A binder for this site on a virion structural protein has to cover aromatic and aliphatic side chains while also accommodating the lysines, arginines and exposed backbone that lie among them. The surface is part helix and part loop, and the binder here is a helical minibinder of 83 residues. All structures and effects described come from computational prediction, and real binding may differ.

Target sequence: MANIIKSLTARIEERLAETKNPCKNYATEAAAEKATAAVALKAAQYLTMDENAKPADYVVIYIESWGRWVGCINLSEVLRRPKAGGYVGVCGDFFTW

Starting binder: SSYGLSKEEAIELAEMRKDIIERIVDEDFFKSKIGKELNSPDLIKFSKEKLEEALEALKNGDYEKVQDTATEIVSAILSALSQ

Computed backbone of the complex, before any changes:
């Protein structure tokens, strides 16, 4: 958990060095949590074509250098097809928007 | 290489993005409650252009570019869903 937060923070900070507003971001943790939870559900439903899909996992992180909260959605299992077997979910593909 | 994406993983990723794009342009999917939020000509055009970039990168063995381009497609979809 802590290592993934450091990695995500570093990636967002790299994008900040390249552009002023690289992704959706929020002033408060509560706003980020609400928005991210909604997108995590919709993404799971759309990408699996199932209105009853379990929401994707996510984390909400504070980017101290930016002073903003960012939601990161783990879509690794939703996006990887299990034709050759299941995926071990130690570290998945996290997405911002 | 240092970005952790093998050739086989890059091919699977590109195919998965093709599947997503085919889904969002499918008229039956578009008419469904699930598909209506993704029916955006701008999103479809952007996604198709990025898929072409990913396939060209795959042909050139630039697996980092495949992953970056595929990430842009998914991020655009998430942005459309967040409206």
């Amino acid at each position: 958990m802590a290592n993934i937060i450091k990695s995500l923070t570093a990636r967002i900070e790299e994008r900040l060095a390249e552009t002023k507003n690289p992704c959706k971001n929020y002033a408060t943790e509560a706003a980020a949590e609400k928005a991210t939870a909604a997108v995590a559900l919709k993404a799971a439903q759309y990408l699996t074509m199932d209105e009853n899909a379990k929401p994707a996992d996510y984390v909400v992180i504070y980017i101290e250098s930016w002073g903003r909260w960012v939601g990161c959605i783990n879509l690794s299992e939703v996006l990887r097809r299990p034709k050759a077997g299941g995926y071990v979910g130690v570290c998945g593909d996290f997405f911002t928007w | 290489s240092s970005y952790g994406l093998s050739k086989e993983e890059a091919i699977e990723l590109a195919e998965m993005r093709k599947d997503i794009i085919e889904r969002i342009v499918d008229e039956d999917f578009f008419k469904s409650k699930i598909g209506k939020e993704l029916n955006s000509p701008d999103l479809i055009k952007f996604s198709k252009e990025k898929l072409e970039e990913a396939l060209e990168a795959l042909k050139n063995g630039d697996y980092e570019k495949v992953q970056d381009t595929a990430t842009e497609i998914v991020s655009a979809i998430l942005s459309a869903l967040s409206q």

Each mutant is made from the reference, meaning the best design so far, and is compared with it.

L38Y+Q67D+S79K changes three residues of the starting binder. L38 in helix 3 rests against target Y46, while in helix 5 Q67 has no steady partner and S79 lies against target W97. The modelled interaction gets stronger, and this mutant becomes the reference. Y38 reaches both K42 and Y46 of the target, D67 grazes target Y87 and V88, and K79 stays on W97. Binder F29, N39 and I77 also pick up contacts with Y46, although binder M16 leaves target L79. Fuller enclosure of Y46 may explain the gain, but no single substitution can be credited.

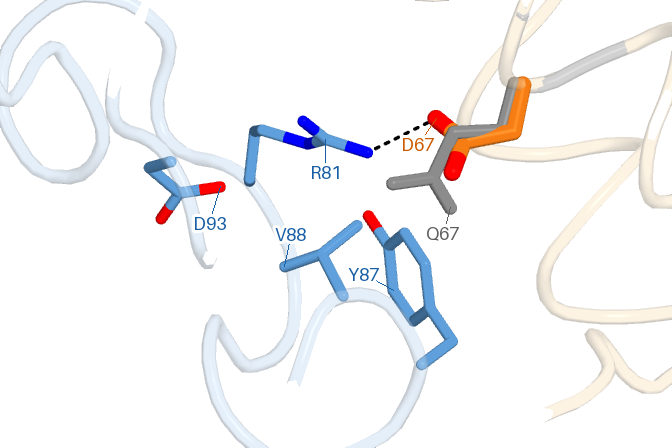
Q67D is shown with target R81, Y87, V88 and D93, with the old side chain in gray, the new one in orange and target residues in blue. Throughout, dashed lines are the polar contacts of just the one model drawn; the text follows the consensus of the predictions, so the two can differ.

Y38L+D67M+K79S revisits the same positions, where Y38 contacts target K42 and Y46, D67 brushes Y87 and V88, and K79 lies on W97. The result is a weaker modelled interaction. L38 touches only target Y46, M67 finds no lasting partner, and S79 hardly reaches W97. Binder N39 loses its hydrogen bond to Y46, while binder E37 gains a salt bridge to target K42. The longer side chains at 38 and 79 probably cover the target better, though losing the aspartate may also matter.

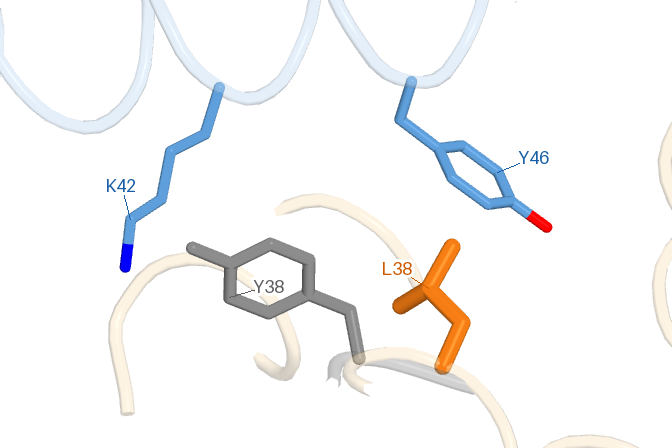
Binder substitution Y38L is shown beside target K42 and Y46.

In R17W+R23I+L78W, two substitutions fall in helix 1, where R17 skims target L79 and F95 and R23 hydrogen-bonds to the backbone of target L47. The third replaces L78 of helix 5, which sits among target V39, L75, F95 and W97. The modelled interaction becomes much weaker. The binder can no longer be placed reliably, so its new contacts are unknown. Tryptophan may be too large for the space around 78, and isoleucine cannot make the side-chain hydrogen bond of R23.

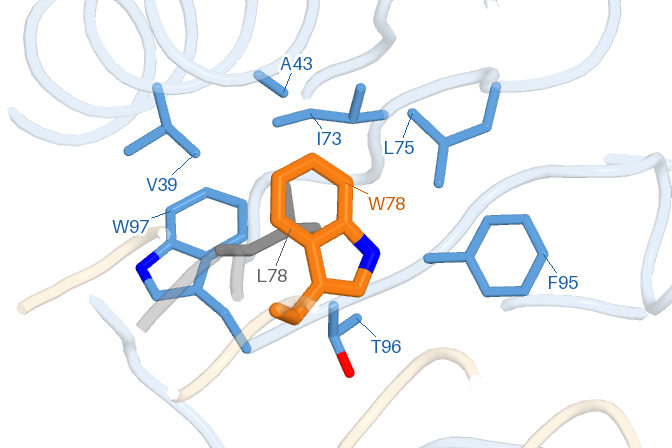
L78W is drawn with target residues including V39, L75, F95 and W97.

M16F replaces a helix 1 methionine that lies against target R81 and P82. This weakens the modelled interaction. F16 lies along target L79, R80 and R81, binder L13 meets target Y87, and binder R17 and D19 form salt bridges with target D93 and R81, respectively. These added contacts do not explain the loss, though a rigid, nonpolar ring may be a poor match for this charged loop.

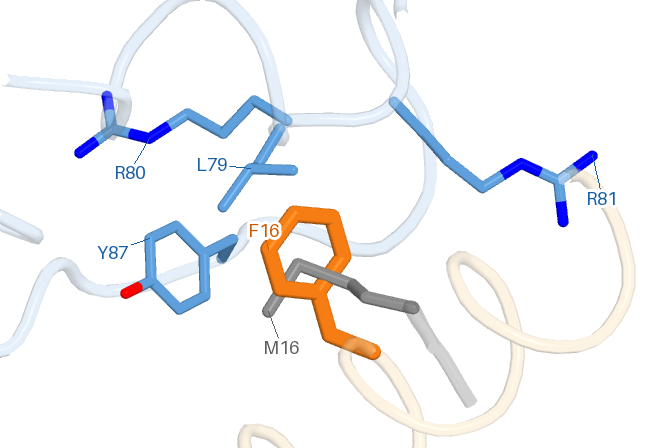
M16F is shown with target L79, R80, R81 and Y87, with the old binder laid onto the new pose.

Y3S alters a loop near the binder's N terminus, where Y3 leans on target V88 and G89. The modelled interaction is weaker with serine, which makes no steady contact. The tyrosine ring presumably supplies the reach and surface needed to cover this target loop.

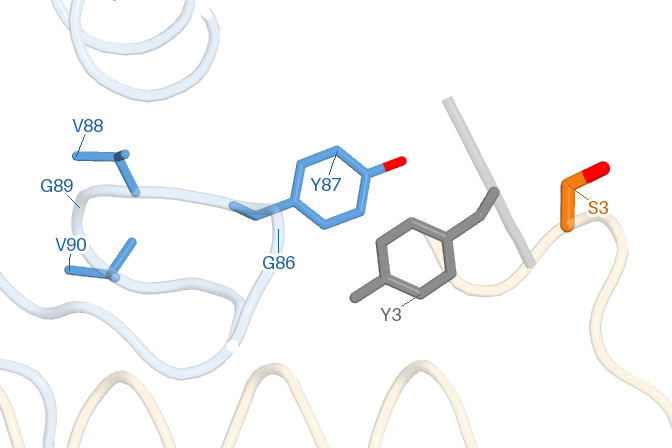
Y3S appears beside the target stretch from G86 to V90.

S82L sits at the end of helix 5, where S82 contacts target W97. A much weaker modelled interaction follows. L82 touches target K24 and V39 as well as W97, the binder shifts on the target, and binder M16 regains target L79. Making room for leucine probably pushes the rest of the interface out of its preferred fit.

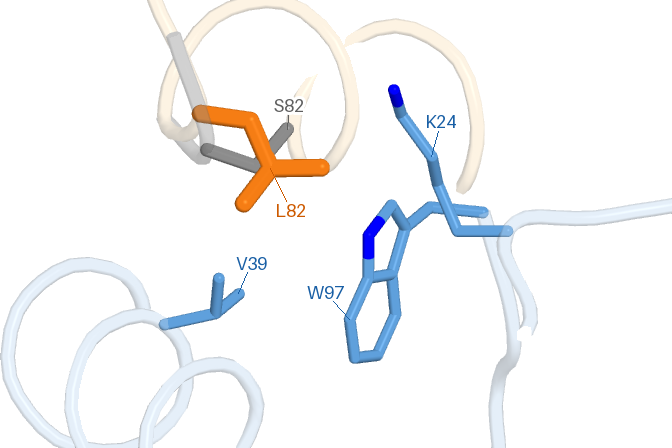
S82L is shown with target K24, V39 and W97.

K33S shortens a helix 3 lysine that only grazes target E51. The modelled interaction weakens. S33 keeps a similarly faint contact, so the contacts offer little explanation, but a longer-range attraction between lysine and glutamate may have been lost.

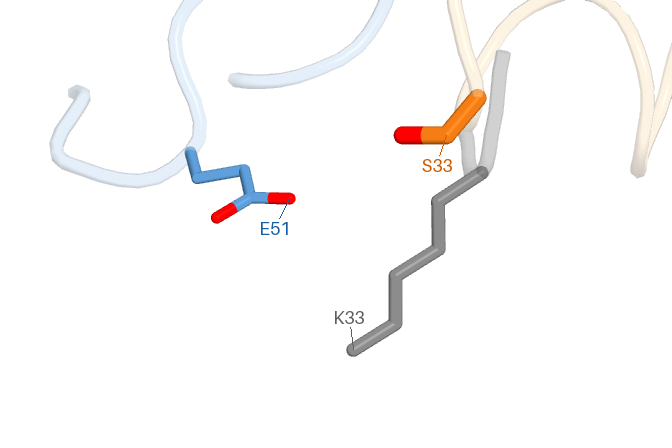
K33S is drawn next to target E51.

G4E+L78I+L81E combines a loop glycine that has no steady partner with two leucines of helix 5. L78 sits among target V39, L75, F95 and W97, and L81 rests on target K42, A43 and Y46 while its backbone hydrogen-bonds to K42. The modelled interaction gets much weaker, and no dependable arrangement of the complex emerges. Burying a carboxylate at 81 is likely to be costly, and β-branched isoleucine may fit poorly at 78, but the effects cannot be separated.

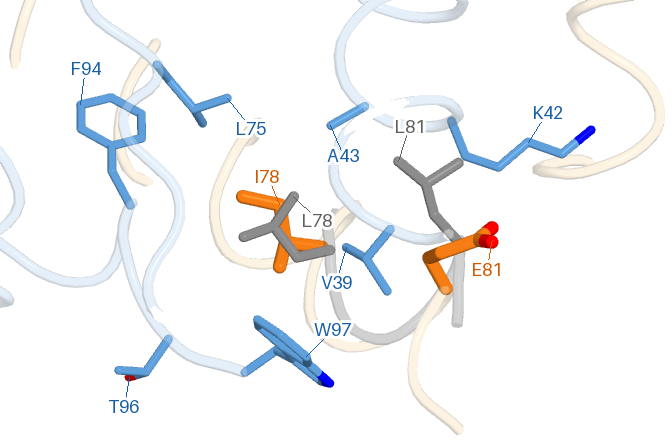
L78I and L81E are shown with target residues including V39, K42, A43, L75 and W97.

L13Y+R23A+L81F changes L13, which brushes target Y87, R23, which bonds to the backbone of target L47, and L81, seated on target K42, A43 and Y46. Here too the modelled interaction is much weaker. The binder moves, with Y13 skimming target V90 and F95 and A23 out of steady contact. F81 keeps the leucine's partners and adds target V39. Crowding by the ring and loss of the arginine's hydrogen bond are both plausible causes.

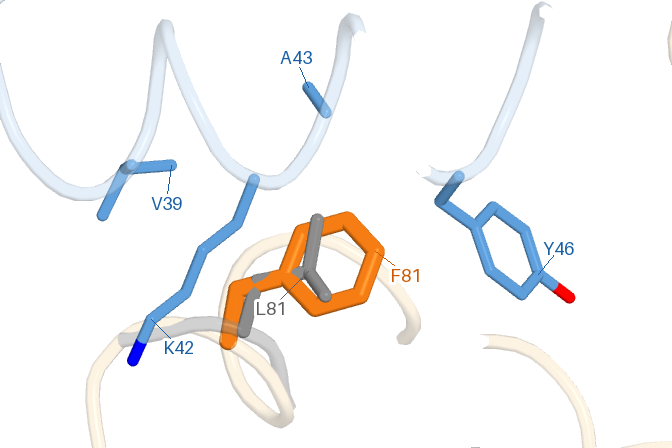
L81F appears with target V39, K42, A43 and Y46.

M16D puts an aspartate in place of the methionine lying against target R81 and P82. The modelled interaction strengthens, and the substitution joins the reference. D16 hydrogen-bonds to the backbone of target R80 and lies against R80 and R81. A small, negatively charged acceptor appears to suit this arginine-bearing loop better than either methionine or phenylalanine.

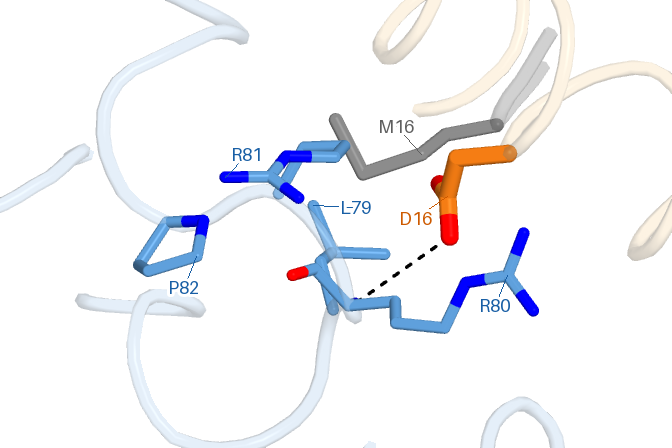
M16D is shown beside target L79, R80, R81 and P82.

T69L changes a helix 5 residue with no steady target contact. The modelled interaction stays about the same, and the reference keeps T69. L69 is likewise out of contact, although binder K33 settles against target E51. Position 69 probably lies too far from the target for this exchange to matter.

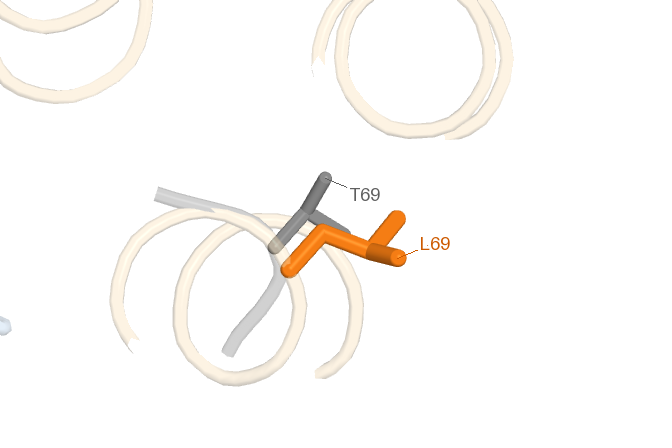
T69L is shown with no target residue close enough to be drawn.

F30Q replaces a phenylalanine in helix 2 that also has no lasting contact with the target. The modelled interaction gets stronger, so Q30 is carried forward in the reference. The glutamine has no steady target partner either, and direct contacts do not account for the gain. An indirect effect on how the binder's helices sit is possible.

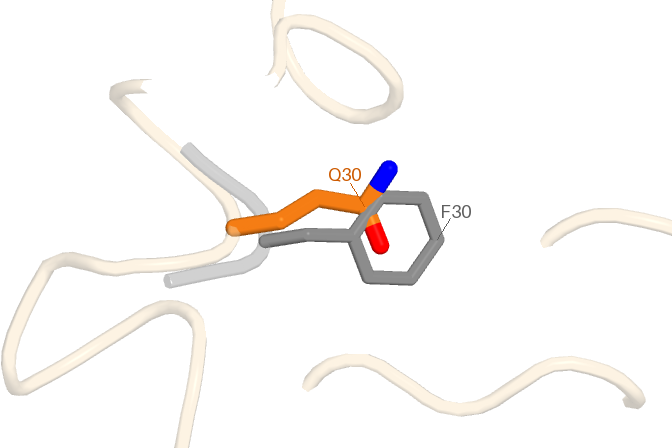
F30Q is shown on the binder, with no target residue near enough to appear.

I24L+D68N+I73V makes three conservative substitutions. I24 in helix 1 touches target Y46, whereas D68 and I73 in helix 5 have no steady target partners. The modelled interaction comes out much weaker. L24 still meets Y46, and N68 and V73 remain out of contact, but binder I20 loses its packing against target L47, as does binder N39 against Y46. Small changes of shape within the binder may have disturbed the side chains that face the target.

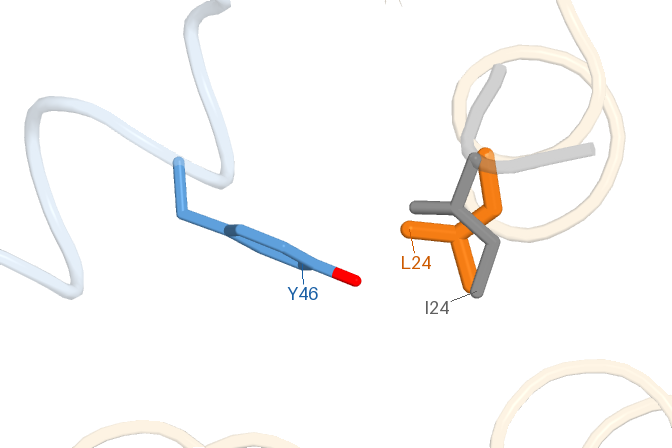
I24L is drawn beside target Y46.

D16F+R17L+K36R replaces D16, which bonds to the backbone of target R80, R17, which sits near the like charge of target R81, and K36, which has no steady partner. The modelled interaction weakens sharply. F16 lies on target L79 and R81, L17 just reaches R81, and R36 stays out of contact. Binder E9 and E12 leave target P82, and binder D19 loses its salt bridge to R80. Any relief of charge repulsion at 17 seems to be outweighed by the loss of acidic contacts along this loop.

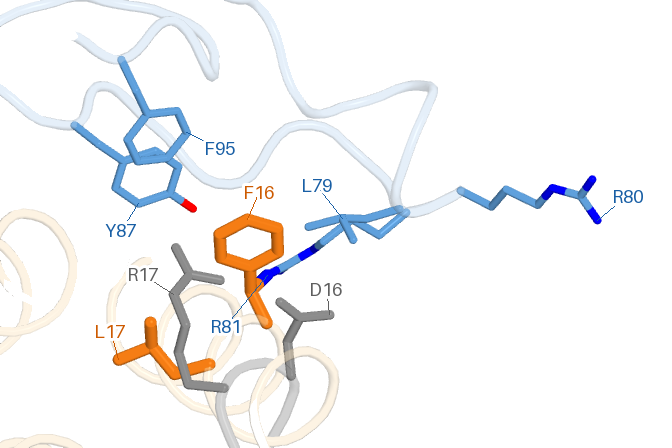
D16F and R17L are shown with target L79, R80, R81, Y87 and F95.

D16F+I20K+K36R pairs the same changes at 16 and 36 with one at I20, a helix 1 residue resting on target L47. Again the modelled interaction is much weaker. The binder shifts, F16 lies along target L79 to R81, K20 hydrogen-bonds to the L47 backbone, and R36 has no partner. Binder K33 gains a salt bridge to target E51 and binder I34 meets target M49 and D50, but binder E9, E12 and D19 lose their hold on P82 and R80. The gains in helix 3 apparently cannot offset the disruption of helix 1.

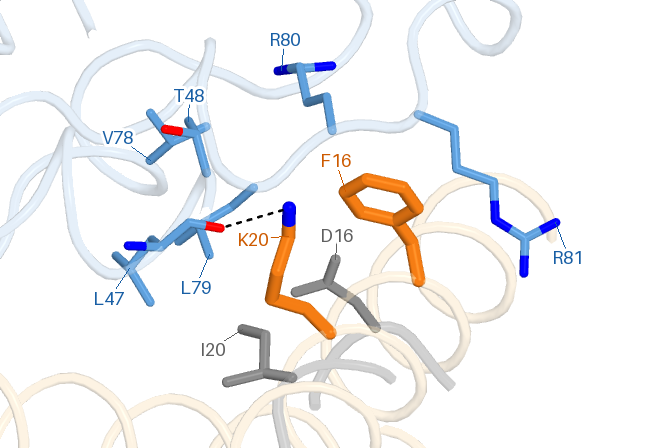
D16F and I20K appear with target residues including L47, L79, R80 and R81.

I20K alone changes the isoleucine on target L47 while leaving D16 in place. It makes the modelled interaction much weaker. K20 now lies against target L79 and the binder is displaced, with E9, E12 and D19 losing the same contacts as before. New contacts from binder K33, I34 and L78 to target E51, M49 and L75, respectively, do not compensate. Lysine at 20 is thus enough for a large loss, probably because it puts positive charge at a hydrophobic contact near the target's arginines.

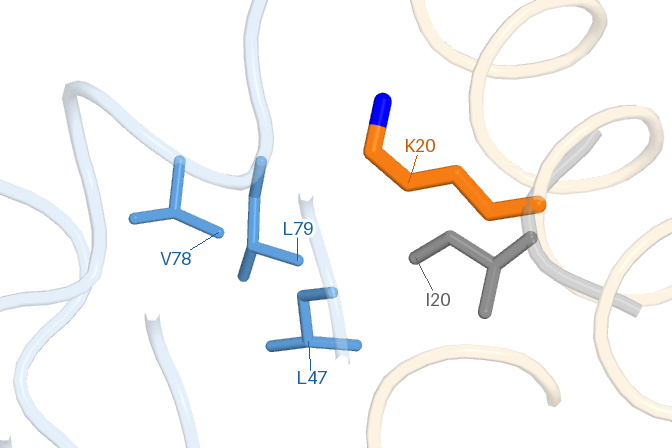
I20K is shown with target L47, V78 and L79.

The best design overall is the starting binder with M16D+F30Q+L38Y+Q67D+S79K. Its modelled interaction is much stronger than that of the start, and its interface is predicted with confidence.

Final binder: SSYGLSKEEAIELAEDRKDIIERIVDEDFQKSKIGKEYNSPDLIKFSKEKLEEALEALKNGDYEKVDDTATEIVSAILKALSQ

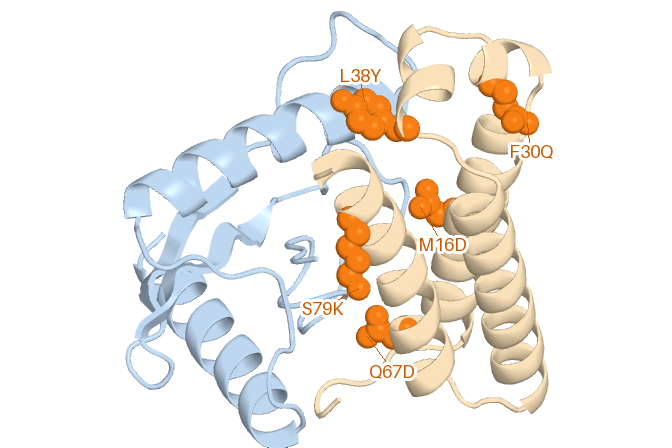
The whole final complex is shown with the target in pale blue, the binder in pale orange and the side chains that differ from the start as orange spheres.

The predictions favor a binder that fits closely over the target's hydrophobic residues. In helix 5, this means leucine at 78 against target V39 and W97, leucine at 81 against target K42, A43 and Y46, and a small residue such as serine at 82. Binder T71 and V74 cover target F95, and T71 and S75 bond to the target backbone, though none of these is varied. Target Y46 is surrounded by binder I24, F29, I34, Y38, N39 and I77, while target L47 takes nonpolar I20 and a backbone hydrogen bond from R23. Binder Y38, D67 and K79 are favored as a set.

Along the target loop from R80 to P82, the predictions favor an acidic face on helix 1, with aspartate at 16 accompanied by E9, E12 and D19. Elsewhere on the binder they prefer tyrosine at 3 and lysine at 33 to serine, and glutamine at 30 to phenylalanine. They disfavor phenylalanine at 16, lysine at 20 and leucine at 82. Reshaping binder positions 24, 78 or 81, or removing R23, also looks risky, although that evidence comes only from combined substitutions. Extra contacts are a poor guide by themselves, since every mutant seen to shift the binder on the target has a much weaker modelled interaction.